The target was a Toprim domain-containing protein from Candidatus Altarchaeota, possibly a single domain of it: MGAMKDKQDILEEFLESLDCPIIVEGRRDAEALMKLDVDEGDIVVLNKGQSLLETVEALQDCSEVIILTDMDRAGKVLRKKLLKMMGAYGIHEKRRPRELFSQLRLSHVEGL

The starting design was a minibinder of 79 residues: NLEKEAKRRLKKLFKEFMRISIGNPDEREVRRYFRKMRDIMRFLGEETRSRLIGRFKWRMRQAGFSERLIEDFERIVSQ

Here is the predicted structure of the unmutated complex.
Amino acid sequence: MGAMKDKQDILEEFLESLDCPIIVEGRRDAEALMKLDVDEGDIVVLNKGQSLLETVEALQDCSEVIILTDMDRAGKVLRKKLLKMMGAYGIHEKRRPRELFSQLRLSHVEGL
Amino acid sequence: NLEKEAKRRLKKLFKEFMRISIGNPDEREVRRYFRKMRDIMRFLGEETRSRLIGRFKWRMRQAGFSERLIEDFERIVSQ
């Protein structure tokens, strides 16, 4: 009992950890988060008319940002690029949400 | 727990402020919201307060709020 963390506990911790802006790769990712009642206003969808640098510049008021790009090779490359640009503005990654997100994806939590 | 409840109340209050801002509220009403948020933030750790202030400023800027109002927000909630 104490050694096991069920998927509902992981989901609750994940949602409670979302206290700064959340970068996602695409609209499907944003829609999945919104189905879990994450405020659309907190979600930053990469790409689509703005460069990565412009995206990061818009976030310079924030000390921390969450990166929920995919765990595949392309998503990890995007994360590395974002981290480098974020470093120039003193923006740090809040890592815990991505760790929990990875667990939720592997457990096939509905909507993710 | 007290910090979890404070975060929930703060996010709800910020959403209410964002909604009423469409109606062009007077300066007294705006400052009243900011003071309420300040009082709730006292139940949060310093790192959590900093993260939420940055998030709220970012939300306000994306919604087109003036820089002056965003500065007033930060000044008041940080008291």

The site on the target was largely acidic. Glu12, Glu16, Gly41, Asp42, Ala58 and Leu59 lay in helices and Val44 in a strand, while loops supplied Leu18, Asp19, Cys20, Pro21, Asp39, Asp61, Cys62, Ser63, Glu64 and Lys94. The binder met this surface mainly with its third helix, with some help from its first.

All structures were predicted, and computation, not experiment, decided whether a change strengthened binding, weakened it or left it alone. Every substitution was made in the binder and compared with the parent sequence, meaning the best design up to that point.

Trial 1 made p.Ser50Gln/p.Trp58Arg in the third helix. Ser50 had only grazed the target's Ser63, whereas Trp58 had rested against the target's Pro21, Gly41, Asp42, Val44, Leu59 and Cys62 and hydrogen-bonded to the backbone of its Ala58. The variant underperformed in silico and was dropped. It could not be placed reliably on the target. Arginine probably suited this mostly nonpolar patch poorly, although Gln50 may have contributed.

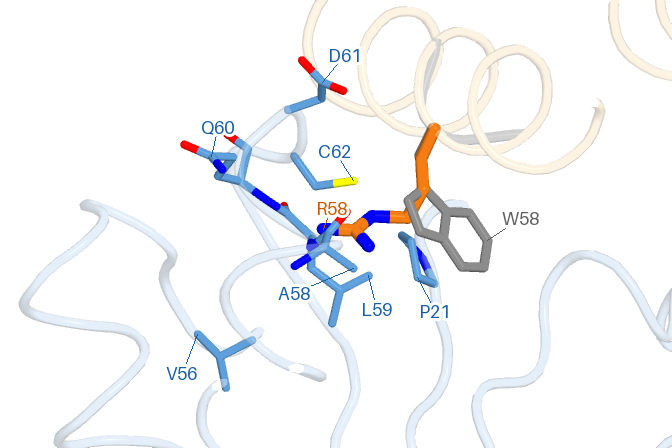
The p.Trp58Arg change overlaid on the parent's pose near the target's Pro21, Ala58, Leu59 and Cys62, with the old side chain gray, the new one orange and target residues blue. Here and below, any dashes link polar atoms that lie close in one sampled model; the description keeps to bonds found in a majority of the models.

Trial 2 tested p.Lys15Arg in the first helix, where the lysine had brushed the target's Asp39. The result was a computational tie, so the parent stayed. The variant's position on the target was uncertain, but keeping the charge at a marginal contact would be expected to change little.

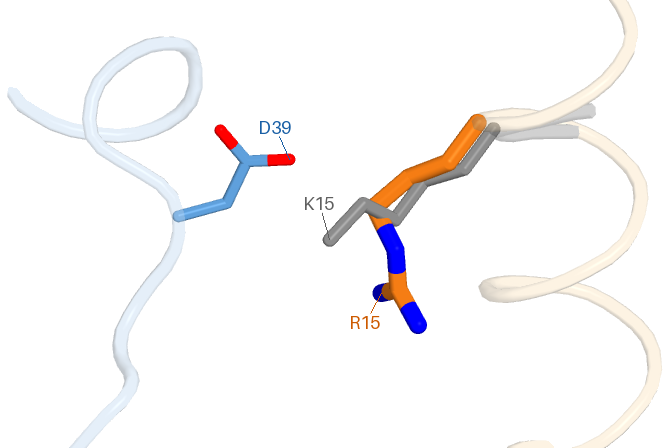
The p.Lys15Arg substitution beside the target's Asp39.

In trial 3, p.Lys4Arg replaced a first-helix lysine that had formed salt bridges with the target's Glu12 and Glu16 and leaned on the latter. It matched the parent in silico and was not kept. Arg4 held Glu16 but not Glu12, while the binder's Lys7 gained a salt bridge to the target's Asp19. The loss and gain may have offset each other.

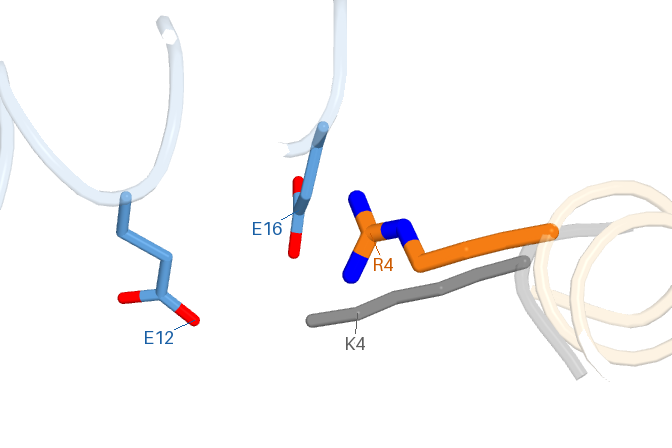
The p.Lys4Arg substitution with the target's Glu12 and Glu16.

Trial 4 combined p.Ser50Ala/p.Arg61Tyr. Ser50 had lain at the fringe of the target's Ser63, and Arg61, also in the third helix, had formed a salt bridge with the target's Asp61. The pair underperformed in silico and was discarded. No dependable pose emerged. Tyrosine cannot supply a positive charge, which offered a likely explanation, though the substitutions were not separated.

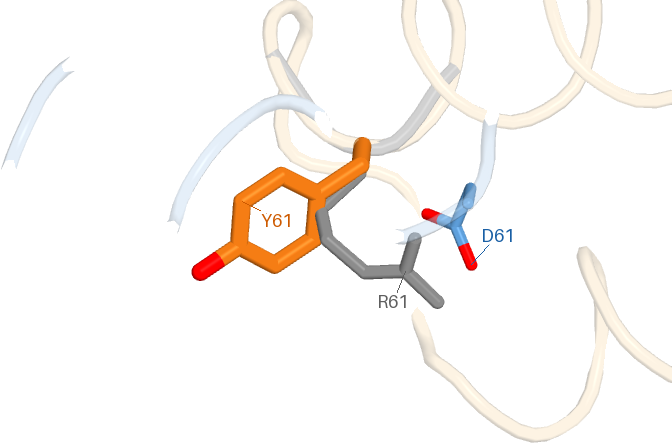
The p.Arg61Tyr change overlaid on the parent's pose at the target's Asp61.

Trial 5 introduced p.Arg59Trp/p.Gln62Leu in the third helix. Arg59 had bridged the target's Asp39 and Asp42 and lain against its Gly41, and Gln62 had skimmed the target's Ala58. In silico the parent outperformed this variant, whose placement remained unresolved. A bulky, neutral ring would plausibly leave those aspartates without a partner, but the effect of Leu62 was unknown.

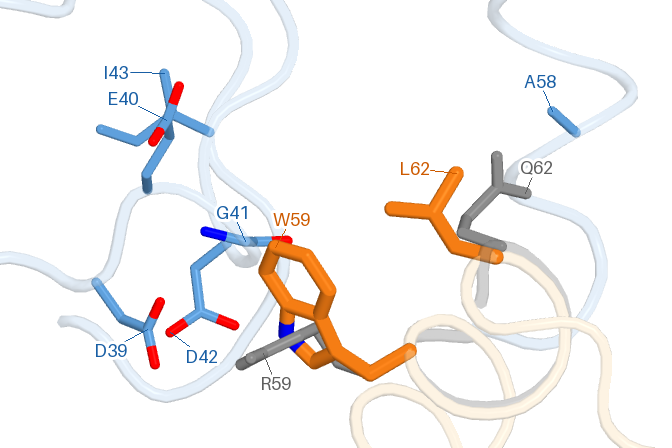
The p.Arg59Trp/p.Gln62Leu changes overlaid on the parent's pose near the target's Asp39, Gly41, Asp42 and Ala58.

Trial 6, p.Glu47Asp, shortened an acidic side chain in the third helix that had made no lasting contact with the target. Predicted performance was about level, and the parent was retained. Asp47 also stayed clear of the target, so there was probably little to gain or lose.

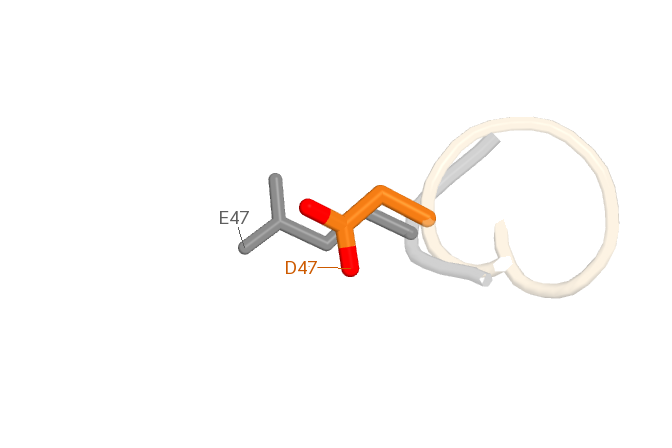
The p.Glu47Asp substitution, with no target residue near enough to draw.

Trial 7 made p.Arg61Lys, at the arginine that had paired with the target's Asp61. It underperformed in silico and was set aside. The model could not settle on a binding arrangement. Because this was a lone substitution that preserved charge, it suggested that charge was not sufficient here. Arginine's longer reach and flat guanidinium group, which can engage both oxygens of a carboxylate, may have mattered.

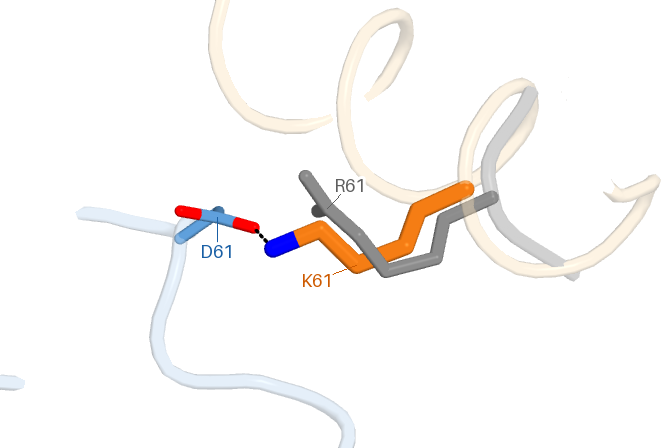
The p.Arg61Lys substitution next to the target's Asp61.

Trial 8 applied p.Arg51Gln/p.Arg55Glu to the third helix. Arg51 had lain against the target's Asp19 and Glu64, forming salt bridges with both, close to the like-charged target Lys94. Arg55 had touched the target's Cys20 and paired with its Asp42. This combination underperformed in silico and went no further. Its pose was unreliable. Glu55 would have brought a negative charge toward Asp42, a plausible source of repulsion, though the share due to Gln51 could not be determined.

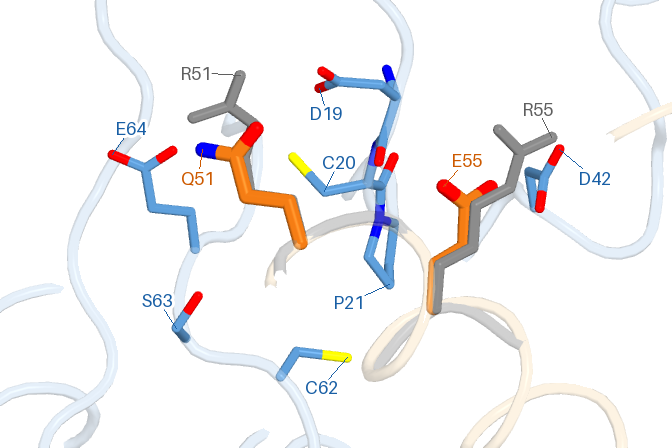
The p.Arg51Gln/p.Arg55Glu changes overlaid on the parent's pose near the target's Asp19, Cys20, Asp42 and Glu64.

In trial 9, p.Lys7Phe/p.Ser50Gln altered residues that had made only glancing contact, Lys7 with the target's Glu16 and Ser50 with its Ser63. The parent outperformed the variant in silico and stayed in place. No trustworthy complex was predicted, and such faint contacts explained little. Removing a positive charge near an acidic surface or crowding position 50 could each have been costly.

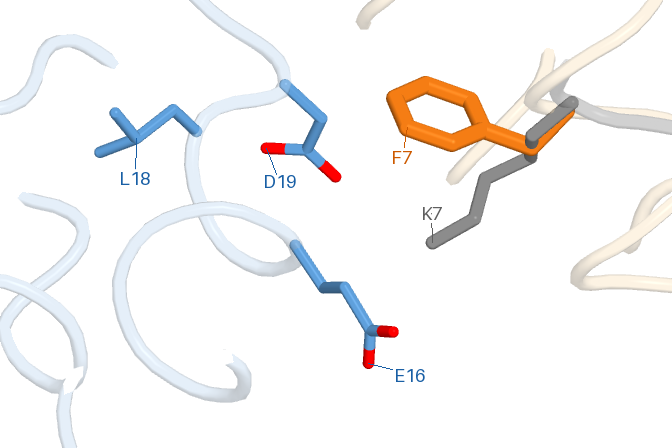
The p.Lys7Phe substitution near the target's Glu16, Leu18 and Asp19.

Trial 10 exchanged basic residues in the third helix with p.Arg51Lys/p.Lys57Arg. Arg51 had spanned the target's Asp19 and Glu64, and Lys57 had lain against the target's Asp61 in a salt bridge. The variant drew level in silico and was not adopted. Lys51 paired only with Glu64, while Arg57 kept Asp61. The binder's Lys4 also lost the target's Glu12, and its Leu52 lost Asp19. These losses apparently cost little overall.

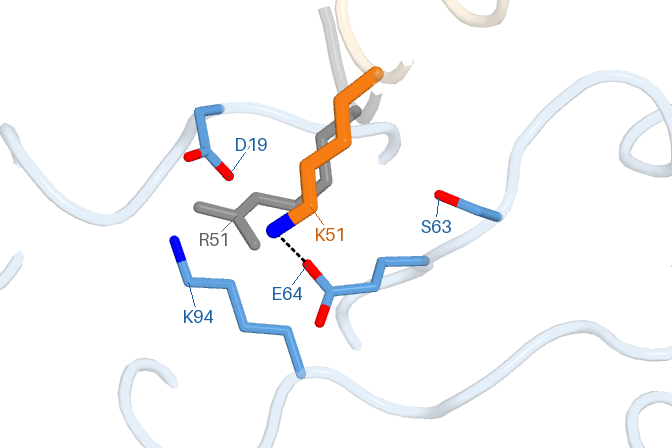
The p.Arg51Lys substitution among the target's Asp19, Ser63, Glu64 and Lys94.

Trial 11 joined p.Lys4Arg/p.Lys15Arg, at the lysines that had engaged the target's Glu12 and Glu16 and grazed its Asp39, respectively. Again neither design had the edge in silico, and the parent remained. The pose was too uncertain to interpret, but the outcome agreed with each substitution tested alone.

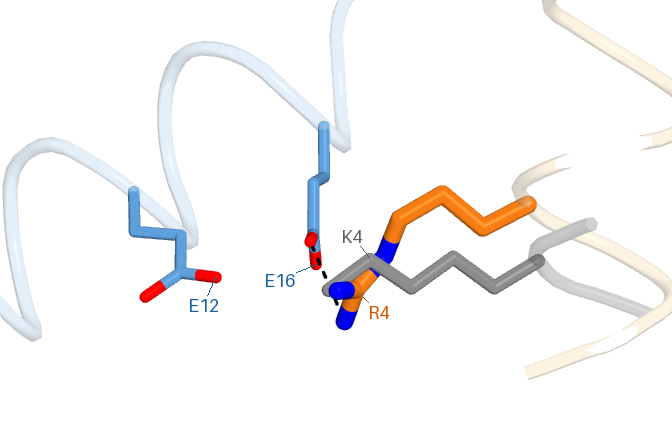
The p.Lys4Arg part of the pair, with the target's Glu12 and Glu16.

Trial 12 tested p.Trp58Phe, at the ring that had covered the target's patch around Pro21, Val44 and Leu59 and hydrogen-bonded to the backbone of its Ala58. The variant outperformed the parent in silico and became the new parent sequence. Phe58 nestled against Pro21, Val44, Ala58 and Leu59, giving up the hydrogen bond and the contacts with Gly41, Asp42 and Cys62. Elsewhere, the binder's Ser50 gained a hydrogen bond to the target's Ser63 and its Arg51 met the target's Lys94, while its Lys4 lost the bridge to Glu12. The smaller, wholly nonpolar ring probably fitted the patch better and let the helix settle.

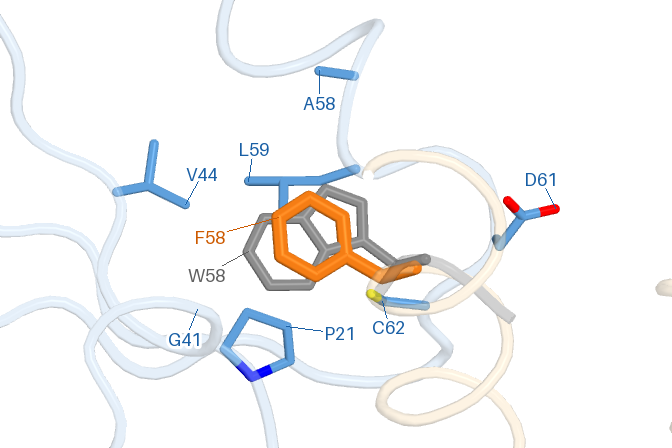
The p.Trp58Phe substitution against the target's Pro21, Val44, Ala58 and Leu59.

Trial 13 added p.Lys36Gln/p.Leu52Tyr. Lys36, in the second helix, had no persistent target contact, and Leu52, in the third, had rested on the target's Asp19. This design outperformed the parent by a wide margin in silico, and both substitutions were carried forward. Gln36 remained away from the target and Tyr52 still rested on Asp19, while the binder's Arg55 stopped pressing against the target's Asp42. These contacts did not explain so large a gain. Tyrosine's broad ring and hydroxyl might suit an aspartate better than leucine does, but neither substitution was tested alone.

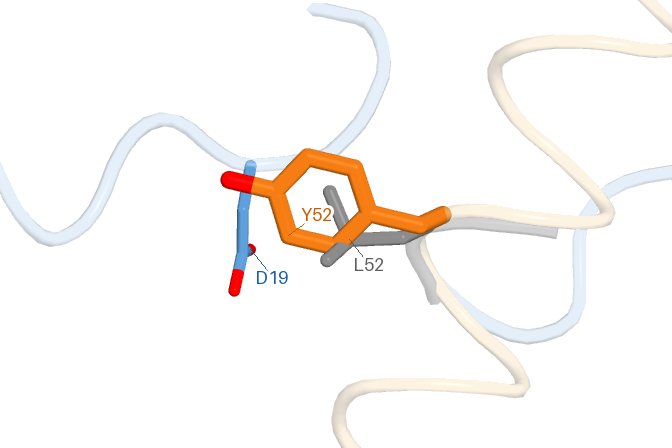
The p.Leu52Tyr substitution beside the target's Asp19.

Trial 14 made p.Arg51Leu/p.Arg59Lys. Arg51 had by then touched the target's Asp19, Cys20, Glu64 and Lys94, with salt bridges to the acids, and Arg59 had bridged the target's Asp39 and Asp42. The variant underperformed in silico and was not retained. Lys59 preserved the arginine's contacts, but Leu51 merely touched Glu64, and the binder's Ser50 lost its hydrogen bond to the target's Ser63. Suspicion therefore fell on leucine, which cannot hydrogen-bond to these polar neighbors, although its effect was not isolated.

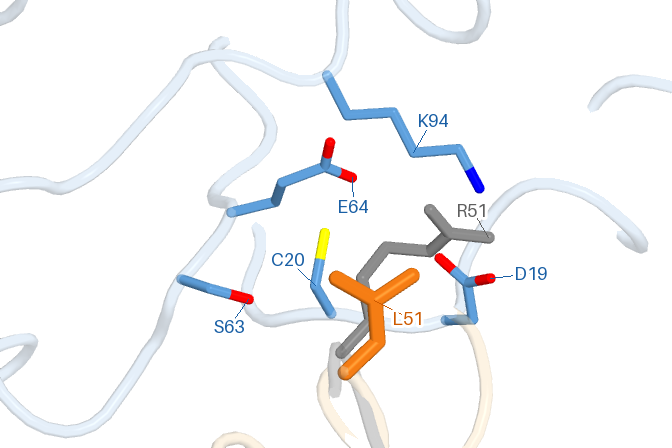
The p.Arg51Leu substitution near the target's Asp19, Cys20, Glu64 and Lys94.

Trial 15 took p.Lys57Arg by itself, at the lysine paired with the target's Asp61. It underperformed in silico, so Lys57 stayed. Arg57 made the same contacts, leaving the decline unexplained. In trial 10 this substitution had accompanied a level result, but with a different parent and a second change.

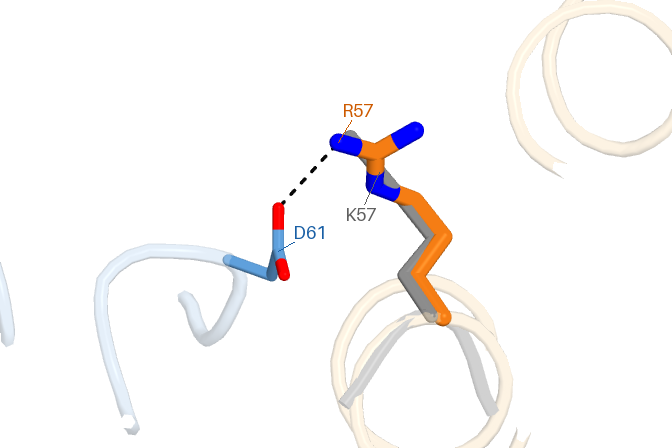
The p.Lys57Arg substitution at the target's Asp61.

Trial 16 introduced p.Phe58His/p.Arg61Gln. Phe58 had occupied the target's patch of Pro21, Val44, Ala58 and Leu59, and Arg61 had paired with the target's Asp61. The variant underperformed badly in silico and was dropped. It yielded no credible pose. A more polar ring on the nonpolar patch and a neutral side chain facing Asp61 could both have hurt.

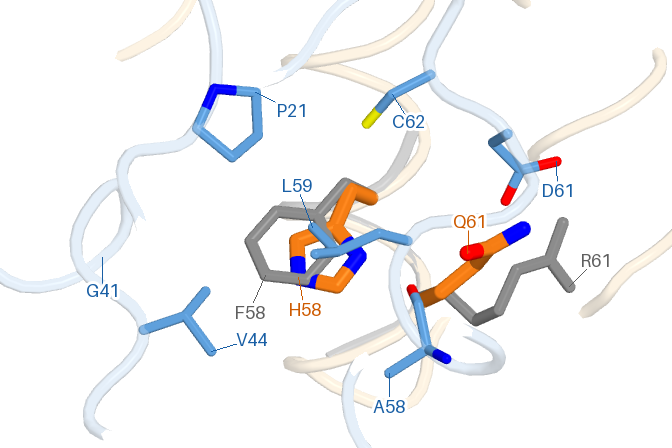
The p.Phe58His/p.Arg61Gln changes overlaid on the parent's pose near the target's Pro21, Val44, Leu59 and Asp61.

In trial 17 the substitutions were p.Arg55Gln/p.Arg61Phe. Arg55 had run along the target's Asp19, Cys20 and Pro21 and paired with its Asp42, while Arg61 had paired with the target's Asp61. The parent far outperformed this variant in silico and was kept. The variant could not be positioned with confidence. Each change removed a charge facing an aspartate, which probably accounted for the decline in some unknown proportion.

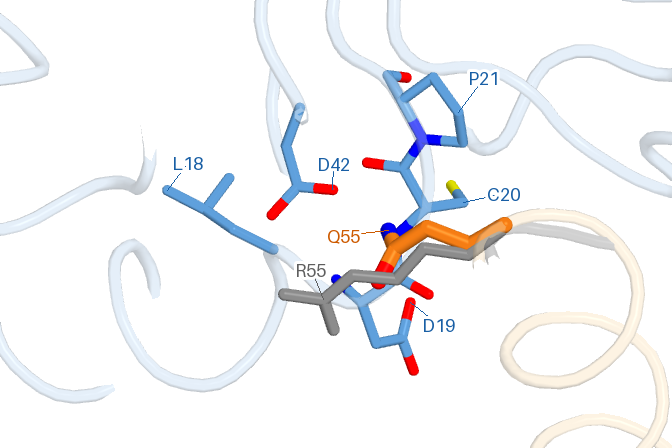
The p.Arg55Gln change overlaid on the parent's pose near the target's Asp19, Cys20, Pro21 and Asp42.

Trial 18 tested p.Arg51Gln/p.Arg55Lys. Arg51 had bridged the target's Asp19 and Glu64 while sitting close to its Lys94, and Arg55 had followed the target's loop from Asp19 to Pro21 and paired with its Asp42. The variant greatly outperformed the parent in silico and replaced it. Gln51 lay against Asp19 and Lys94 and hydrogen-bonded to Glu64 and Lys94. Lys55 kept the loop contacts and the salt bridge, and also pressed against Asp42. The binder's Lys7 gained a salt bridge to the target's Asp19 and a hydrogen bond to the backbone of its Glu16. Meanwhile, the binder's Lys4 lost its bridge to Glu16, and its Arg59 no longer pressed on Asp42.

A neutral amide can hydrogen-bond to both an acid and a base, so Gln51 may have relieved repulsion from Lys94. Trial 8 had also contained Gln51, but with Glu55 and an earlier parent. The contrast suggested that position 55 needed its positive charge, without showing which substitution produced this gain.

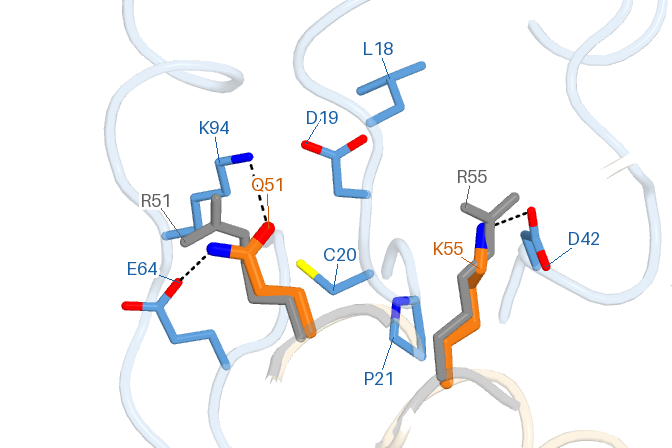
The p.Arg51Gln/p.Arg55Lys substitutions among the target's Asp19, Cys20, Pro21, Asp42, Glu64 and Lys94.

Trial 19, p.Glu47Ala, replaced a glutamate that now lay near the like-charged target Glu64. The variant performed about as well as the parent in silico and was not adopted. Ala47 made no sustained contact with the target, so any repulsion it removed had probably been weak.

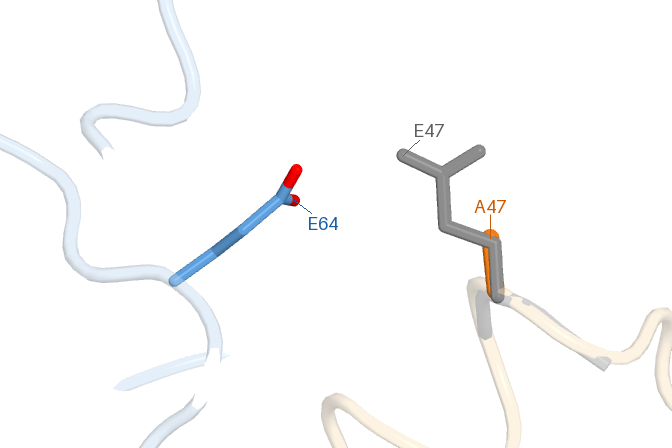
The p.Glu47Ala substitution near the target's Glu64.

The best design overall came from trial 18 and carried p.Lys36Gln/p.Arg51Gln/p.Leu52Tyr/p.Arg55Lys/p.Trp58Phe. It far outperformed the starting design in silico, and its interface was predicted with confidence. Its sequence was: NLEKEAKRRLKKLFKEFMRISIGNPDEREVRRYFRQMRDIMRFLGEETRSQYIGKFKFRMRQAGFSERLIEDFERIVSQ

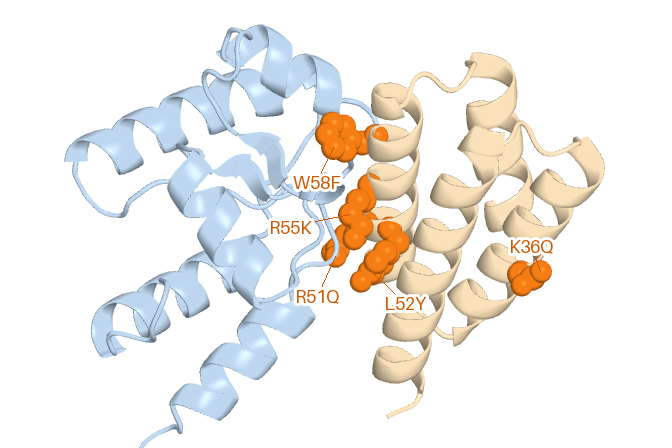
The final complex, with the target pale blue, the binder pale orange and the side chains that differ from the start as orange spheres.

The predictions favored a nonpolar anchor surrounded by well-placed charged and polar side chains, mostly on the binder's third helix. At binder position 58, phenylalanine was preferred to tryptophan on the target's Pro21, Val44, Ala58 and Leu59. Around it, the favored arrangement had Lys55 facing the target's Asp42, Arg59 facing its Asp39 and Asp42, and Lys57 and Arg61 facing its Asp61. Lysine and arginine were not always interchangeable, since swapping them at either 57 or 61 alone lowered predicted binding.

Where the target mixed charges, at Glu64 and Lys94, the predictions favored neutral, hydrogen-bonding Gln51, in company with Lys55. In the final model, the binder's Tyr52 rested on and hydrogen-bonded to the target's Asp19, and its Ser50 hydrogen-bonded to the target's Ser63. The first helix added Lys4, Lys7 and Lys15 against the target's Glu12, Glu16, Asp19 and Asp39. Arginine at binder positions 4 and 15 made little difference, as did the changes at 47.

The features to avoid, inferred mostly from paired substitutions, were a polar or charged side chain at binder position 58, leucine at 51, replacement of Ser50, and loss of positive charge at 7, 55, 59 or 61.